# Side-chain replacements in a nanobody against a halobacterial DUF433 protein

The target was a DUF433 domain-containing protein from Halobacteria.

Target sequence: MTEIVSTEGVLGGQPRIADRRISVVQIVEWIHEEGMEPETVAAEFDLDLSSIYRALAYYYENVEELSDYREQRETRRRESRSEQPTPETVERL

Starting nanobody, numbered sequentially along the chain: EVQLLESGGGEVQPGGSLRLSCAASGFTFSDAIMSWYRQAPGKQREWVSVINTDGGASYAESVKGRFTISRDNAKNTLYLQMSSLRAEDTAVYYCAKWIFSDDYADTYWGQGTLVTVKP

Predicted starting complex, target first:
Amino acid sequence: MTEIVSTEGVLGGQPRIADRRISVVQIVEWIHEEGMEPETVAAEFDLDLSSIYRALAYYYENVEELSDYREQRETRRRESRSEQPTPETVERL
Amino acid sequence: EVQLLESGGGEVQPGGSLRLSCAASGFTFSDAIMSWYRQAPGKQREWVSVINTDGGASYAESVKGRFTISRDNAKNTLYLQMSSLRAEDTAVYYCAKWIFSDDYADTYWGQGTLVTVKP
Repeated sequence: MTEIVSTEGVLGGQPRIADRRISVVQIVEWIHEEGMEPETVAAEFDLDLSSIYRALAYYYENVEELSDYREQRETRRRESRSEQPTPETVERL
Repeated sequence: EVQLLESGGGEVQPGGSLRLSCAASGFTFSDAIMSWYRQAPGKQREWVSVINTDGGASYAESVKGRFTISRDNAKNTLYLQMSSLRAEDTAVYYCAKWIFSDDYADTYWGQGTLVTVKP
């Protein structure tokens, strides 16, 4: 049985797949933003396909809660990108 | 510090082939799930291929049968063999690795290597 859980000290308390360090937000990004199929995520990260769909359902039912975590990810990405090339920077070369 | 350095991009004619390489350092390469992404000018970044630690690989539909991902754990190197190239394959190709800590998880990208398929 796979559940979505939040644990203090694990991924900053983000909702995630139980017993894994894979957050709901990460799964949503892999599928909706990066274009992976749910079956690919399940196979390559050793997850049940049902767990993927539970994470997607959790996301759609909890958009406001998860917006804070998405904002935090964007902030970290901006800070990290200042030290490595971005797609726009590479394109201008 | 994690470093991913792509190479092997260049100009090629339609139907041609290229092999991209990604030299990895700063982590245990054999334990990492590795992937390739690409971004064409003015388009969203898209996933191309992923290879797990056991060598199992998956591909985006647009590249199945034409691209092959592989890894050489002794050389800490990820490869993408591209064949039957088309104009729509023109993009910057990125080597990528999933990273995580106690606080977050995200994807780490290399600098990218440009592949141009001339019309």

All structures and outcomes below reflect how a prediction model saw the interface, and none was measured in a laboratory.

(1) Ala105Asp altered a CDR3 residue whose backbone hydrogen-bonded to target Arg73. The variant was predicted to bind worse than the starting design, which remained the incumbent. It could not be placed reliably on the target, so no new contacts were available to explain the loss.

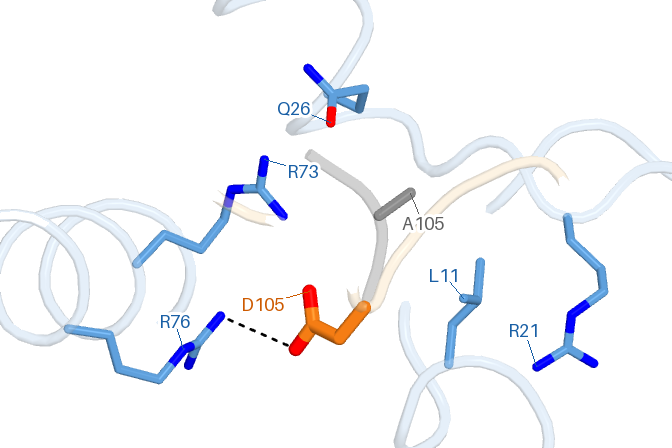
Ala105Asp near target Gln26 and Arg73, with the old side chain gray, the new one orange and target residues blue. Throughout, dashed lines are the polar contacts of just the one model drawn; a bond that most other predictions lack is treated as absent in the text.

(2) In Ile51Gln/Phe100Gln/Asp103Tyr, the original CDR2 isoleucine had grazed target Glu44, while in CDR3 Phe100 had rested on target Arg21 and Asp103 had shared a main-chain hydrogen bond with target Gly12. Predicted binding was essentially unchanged, and the incumbent stayed. Gln100 still lay against Arg21, suggesting that this contact did not require a ring, whereas Tyr103 only brushed the target loop around Gly12.

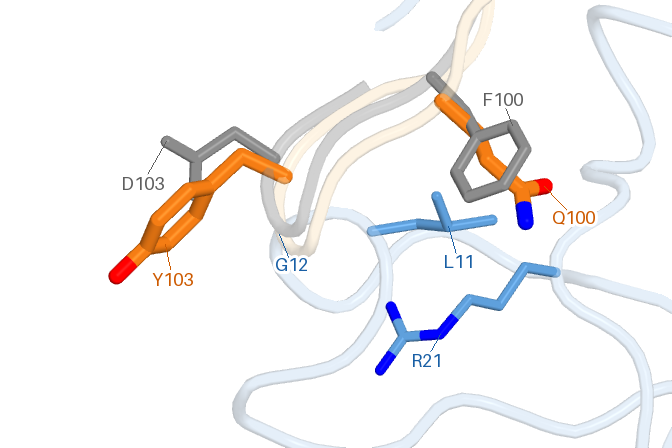
Phe100Gln and Asp103Tyr with target Leu11, Gly12 and Arg21.

(3) Asp106Glu lengthened a CDR3 side chain that formed salt bridges with target Arg73 and Arg77, close to the like charge of target Glu29. The model predicted worse binding and gave no dependable pose. Since the charge was conserved, the extra methylene may have positioned the carboxylate less well among these helical residues.

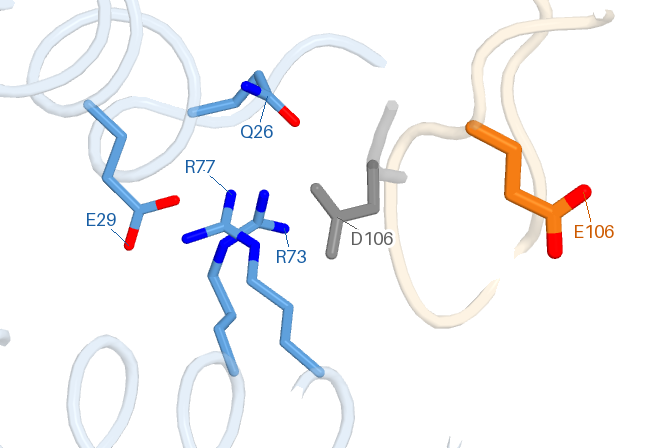
Asp106Glu with target Glu29, Arg73 and Arg77.

(4) Gly56Asp/Ser58Met/Ser101Glu spanned two loops. In CDR2, Gly56 had skimmed target Glu44 and Ser58 had hydrogen-bonded to it; in CDR3, Ser101 had lightly touched target Leu11 and Arg21. This combination was predicted to bind worse, and its placement was uncertain. Removing a hydroxyl partner of Glu44 while adding a negative charge nearby was a plausible cause, although no replacement was tested alone.

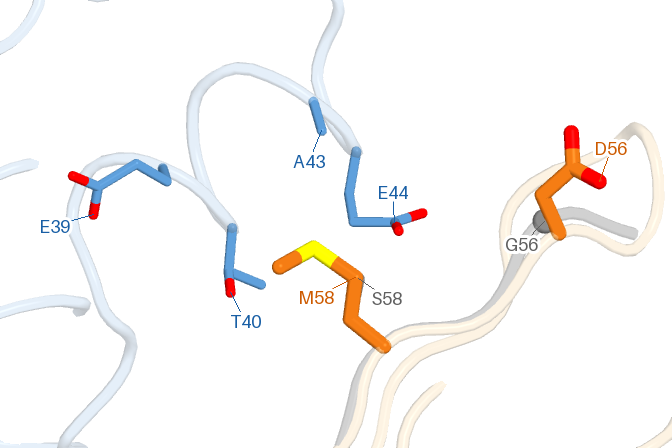
Ser58Met and Gly56Asp, overlaid on the earlier pose, with target Thr40 and Glu44.

(5) Trp98Phe/Tyr104Pro/Asp106Glu fell entirely within CDR3. Trp98 had packed against target Arg21, Ile22, Gln26, Trp30 and Phe45, Tyr104 against target Arg76, and Asp106 had paired with target Arg73 and Arg77. Binding was expected to be worse, and no reliable complex emerged. Asp106Glu had already been unfavorable alone, so any cost of the smaller ring or the backbone-restricting proline remained unresolved.

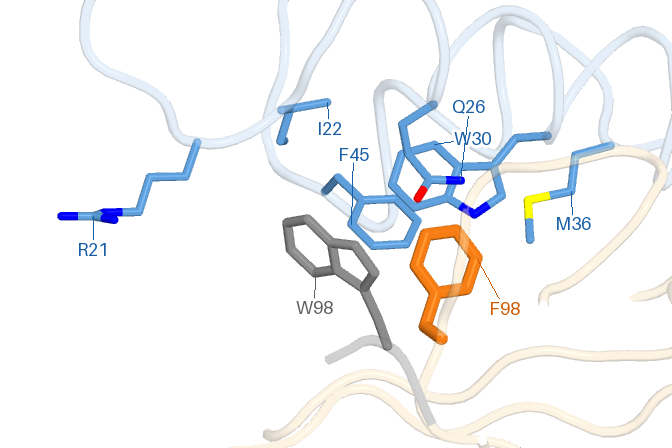
Trp98Phe, overlaid on the earlier pose, with target Ile22, Gln26, Trp30 and Phe45.

(6) Ser35Leu/Gly56Ser/Ala105Asp replaced a CDR1 serine without a stable target contact, the glycine that skimmed target Glu44, and the alanine whose backbone bonded to target Arg73. The variant was predicted to bind better and became the incumbent. Asp105 kept the backbone bond, added a hydrogen bond to target Ser23 and packed against target Gln26. Leu35 had no consistent partner, and Ser56 only grazed Glu44. Elsewhere, binder Asn52 switched its hydrogen bond to the backbone of Glu44, and binder Phe100 reached target Ile22. Because Ala105Asp alone had been unfavorable, its new contacts apparently depended on one or both accompanying replacements.

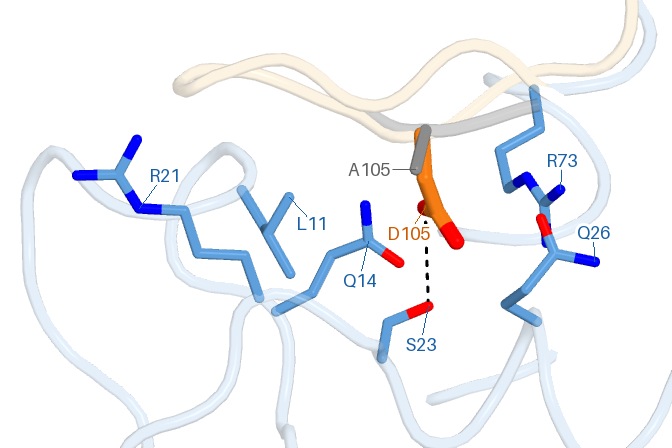
Ala105Asp with target Ser23, Gln26 and Arg73.

(7) Asp102Arg/Asp103Thr/Asp106Thr exchanged three CDR3 aspartates. Asp102 had formed a salt bridge with target Arg21 and a main-chain bond with target Leu11, and Asp103 a main-chain bond with target Gly12; Asp106 had no persistent contact in this incumbent. Predicted binding was far worse, with no credible pose. Losing three acids and adding an arginine probably suited this arginine-rich surface poorly.

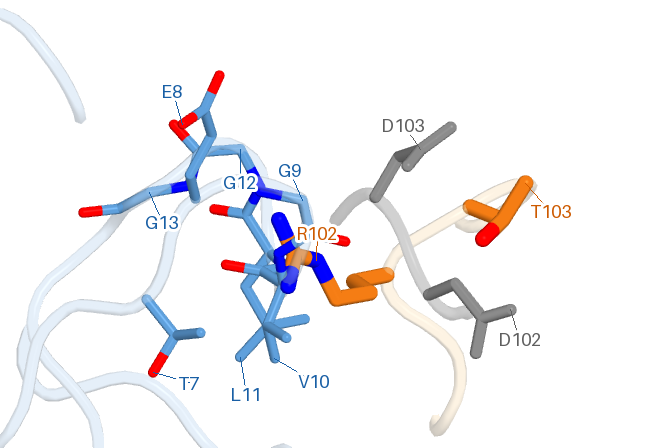
Asp102Arg and Asp103Thr, overlaid on the earlier pose, with target Val10, Leu11 and Gly12.

(8) Ile33Val/Ser101Arg/Asp102Thr changed the CDR1 residue lying on target Phe45, a serine grazing target Leu11, and the aspartate bonded to target Leu11 and Arg21. The model expected far worse binding and left the pose unresolved. As in the preceding variant, the acid at 102 was lost and CDR3 gained an arginine, suggesting an electrostatic penalty without isolating its source.

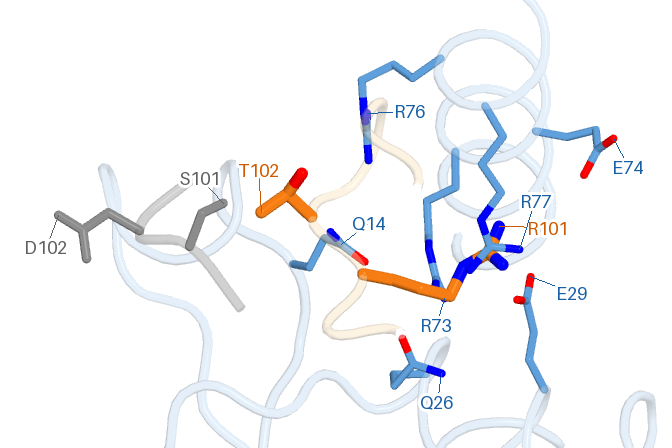
Asp102Thr and Ser101Arg, overlaid on the earlier pose, with target Gln14, Arg73 and Arg76.

(9) Asp103Glu extended the residue whose main chain bonded to target Gly12. The variant was predicted to bind far worse and could not be positioned with confidence. The contacts did not explain so large an effect, since glutamate retains both the charge and the backbone groups of aspartate.

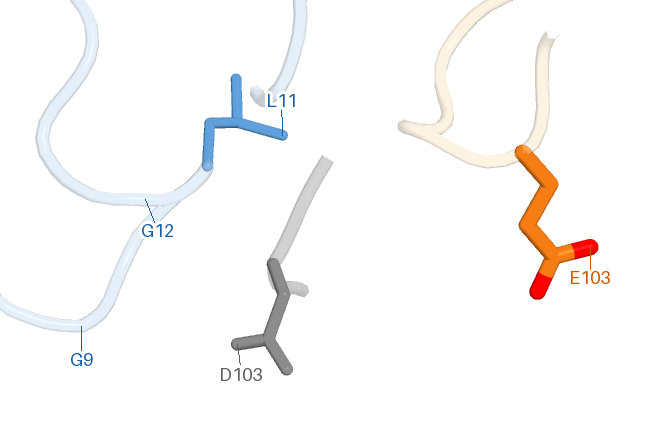
Asp103Glu, overlaid on the earlier pose, with target Gly9, Leu11 and Gly12.

(10) Ala57Tyr introduced an aromatic ring at a CDR2 position in marginal contact with target Glu44. Far worse binding was predicted. No trustworthy pose was obtained, but the larger side chain may have disturbed the loop that presented binder Asn52 and Ser58 to that glutamate.

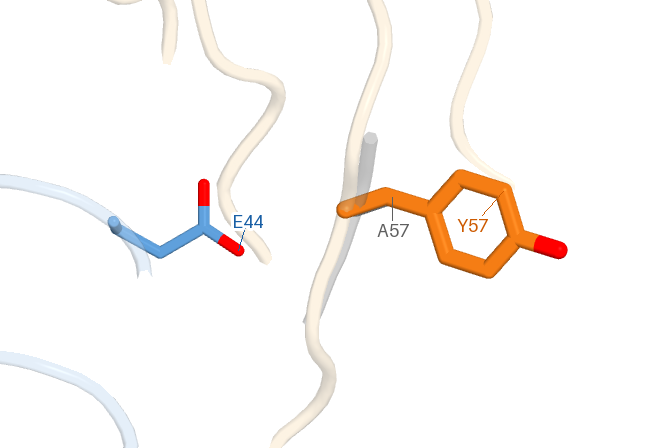
Ala57Tyr, overlaid on the earlier pose, with target Glu44.

(11) Asn52Tyr/Ser56Gly/Phe100Trp replaced the asparagine bonded to the backbone of target Glu44, the serine brushing that residue, and the phenylalanine resting on target Ile22 and Arg21. Computed binding was far worse, and the complex was poorly defined. Glycine at 56 had been compatible with the starting pose, so the two bulkier residues were the likelier causes, though the effects could not be separated.

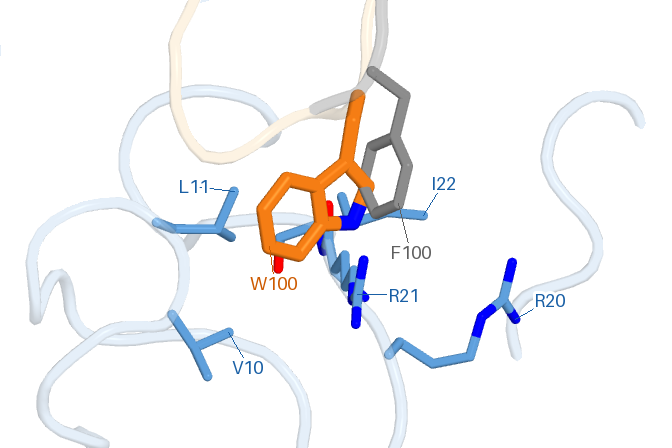
Phe100Trp, overlaid on the earlier pose, with target Leu11, Arg21 and Ile22.

(12) Ala57Asn placed an amide where alanine had lightly touched target Glu44. This variant was predicted to bind worse and lacked a settled pose. Together with the greater loss for tyrosine, the result suggested that position 57 preferred a small side chain, perhaps to preserve the shape of CDR2.

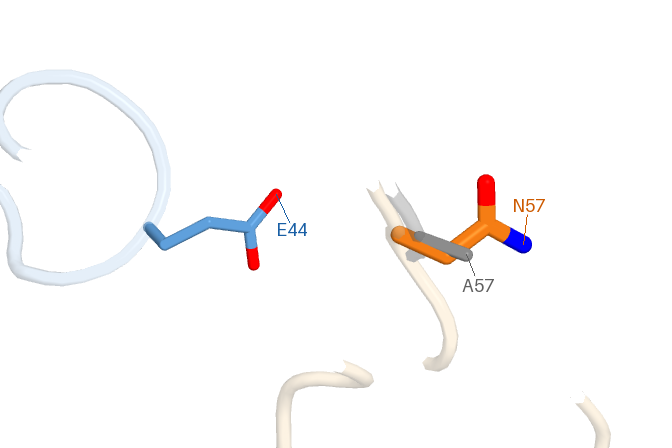
Ala57Asn with target Glu44.

(13) Asp105Tyr exchanged the aspartate that hydrogen-bonded to target Ser23, lay against target Gln26 and bonded through its backbone to target Arg73. The prediction was for worse binding, without a reliable placement. A bulky phenol probably fitted poorly in a polar site that had accommodated the shorter alanine and, in this background, aspartate.

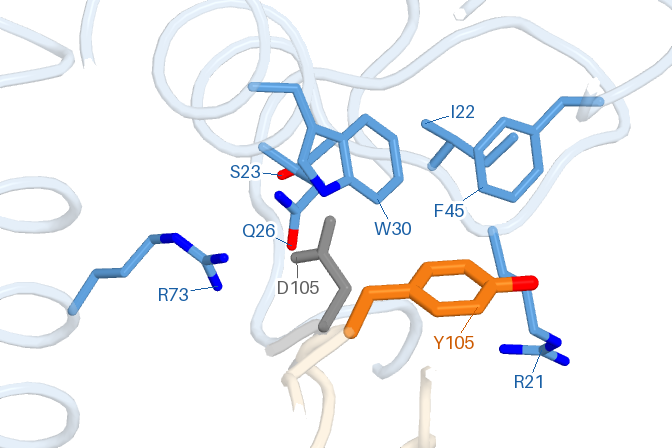
Asp105Tyr with target Ser23, Gln26 and Arg73.

(14) Trp98Tyr changed the CDR3 ring that, in the incumbent, packed against target Ile22, Trp30 and Phase45. Predicted to bind far better, the variant became the new incumbent. Tyr98 contacted target Ile22, Gln26 and Trp30 and hydrogen-bonded to the backbone of target Arg21. Binder Asp102 also regained a main-chain bond to target Gly12, and binder Ser58 met target Thr40. A smaller ring bearing a polar group seemed to match this partly hydrophobic, partly polar site better than the indole had.

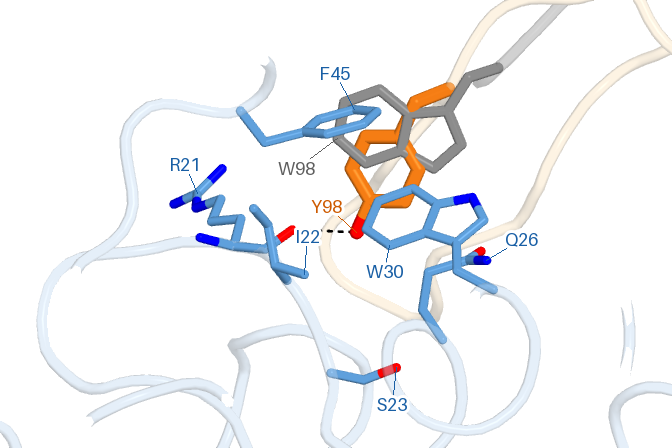
Trp98Tyr with target Arg21, Ile22, Gln26 and Trp30.

(15) Leu35Ser/Asp103Arg/Tyr104Val replaced a leucine now grazing target Met36 and Phe45, the aspartate bonded to target Gly12, and the tyrosine lying on target Arg76. Modelled binding stayed about level, and the replacements were not carried forward. Ser35 had no stable contact, while Arg103 and Val104 merely brushed target Leu11. Binder Tyr98 lost its bond to target Arg21 but reached Phe45, and binder Phe100 gained target Ile22 and Trp30, so repacking may have offset the losses.

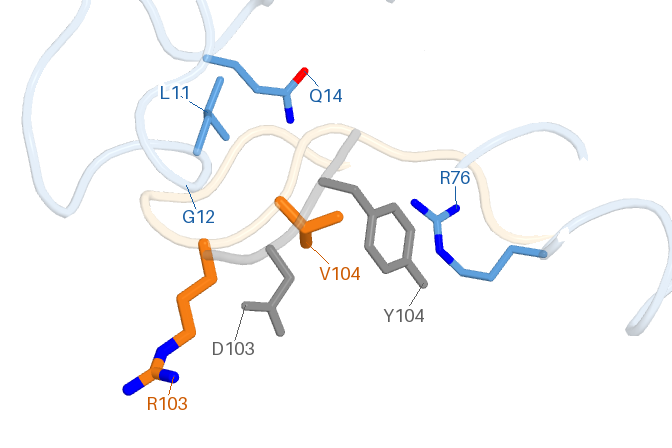
Tyr104Val and Asp103Arg with target Leu11, Gly12 and Arg76.

(16) In Ile33Val/Tyr98His/Asp103Glu, the isoleucine had rested on target Phe45, the tyrosine had engaged target Arg21, Ile22, Gln26 and Trp30, and the aspartate had bonded to target Gly12. The combination was predicted to bind better and took over as incumbent. In a shifted pose, Val33 and Glu103 retained their predecessors' contacts, His98 kept the ring packing without the bond to Arg21, and binder Leu35 settled against Phe45. The gain may have come from this overall reseating and could not be assigned to one replacement. Asp103Glu had been strongly unfavorable alone in an earlier incumbent, so its effect appeared to depend on context.

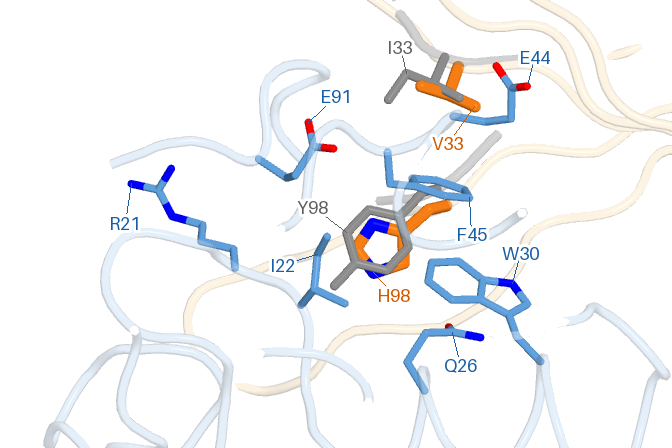
Tyr98His and Ile33Val with target Ile22, Gln26, Trp30 and Phe45.

(17) Tyr104Ser put a small polar residue in place of the ring lying on target Arg76. The model predicted far worse binding. Ser104 only skimmed target Leu11, and as the pose moved, binder Leu35, His98 and Asp102 lost their respective interactions with target Phe45, Ile22 and Gly12. Tyrosine may have steadied CDR3 against the arginine. Valine had been tolerated in variant 15, however, so hydrophobic bulk or context could have mattered more than aromaticity.

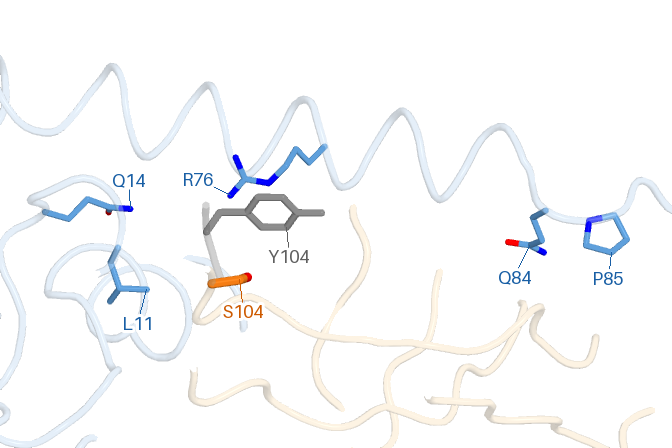
Tyr104Ser with target Leu11, Gln14 and Arg76.

(18) Asp106Tyr replaced the carboxylate that bridged target Arg73 and Arg77 near target Glu29. Binding was predicted to be worse, and the incumbent was retained. Tyr106 made only glancing contact with target Gln26 and Arg73 in a shifted pose. Binder Asp105 gained a salt bridge to Arg73, but this apparently did not make up for the ion pairs lost at 106.

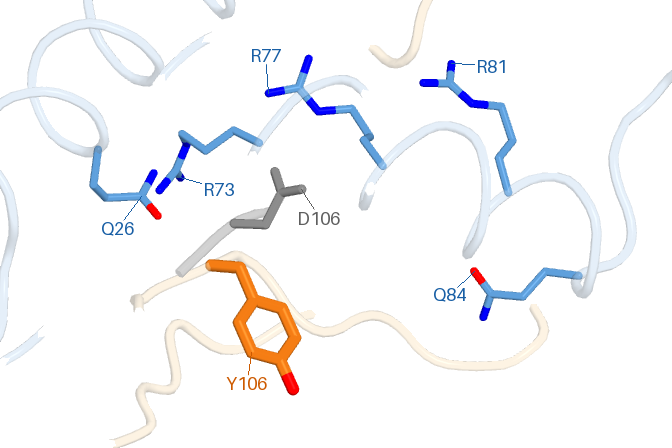
Asp106Tyr with target Gln26, Arg73 and Arg77.

The best design overall was variant 16, which differed from the start by Ile33Val/Ser35Leu/Gly56Ser/Trp98His/Asp103Glu/Ala105Asp. It was predicted to bind far better than the starting nanobody, with a confidently modelled interface.

Final sequence: EVQLLESGGGEVQPGGSLRLSCAASGFTFSDAVMLWYRQAPGKQREWVSVINTDGSASYAESVKGRFTISRDNAKNTLYLQMSSLRAEDTAVYYCAKHIFSDEYDDTYWGQGTLVTVKP

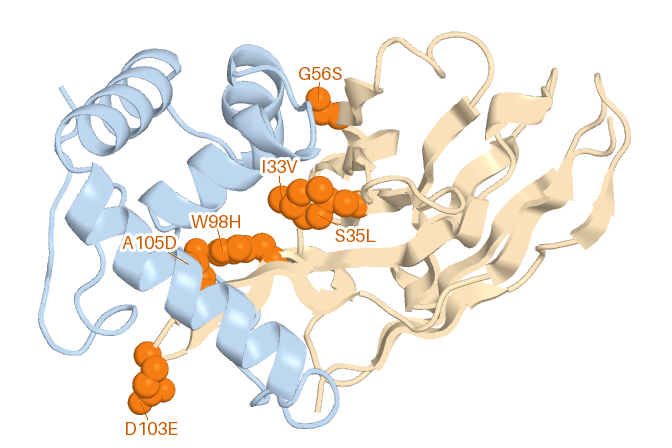
The final complex, with the target pale blue, the binder pale orange and side chains differing from the start as orange spheres.

Taken together, the predictions favored a compact, polar aromatic residue at binder position 98, tyrosine or histidine, against target Ile22, Gln26 and Trp30. In the best design, aliphatic residues at binder positions 33, 35 and 50 covered target Phe45, and framework Tyr37 and Trp47 met target Glu34. Short hydrogen-bonding side chains at binder positions 52, 56 and 58 surrounded target Glu44, with alanine preferred at 57.

In CDR3, the favored arrangement paired the backbone of residues 102 and 103 with the target's Leu11 and Gly12 loop and laid Tyr104 on target Arg76. Binder Asp105 bonded to target Ser23, and Asp106 to target Arg73 and Arg77. The predictions disfavored larger residues at 57, serine at 104, tyrosine at 105 or 106, glutamate at 106, and combinations that removed Asp102 while adding arginine. Asp105 and Glu103 were favored only alongside other replacements, so neither could be assumed to transfer to another background alone.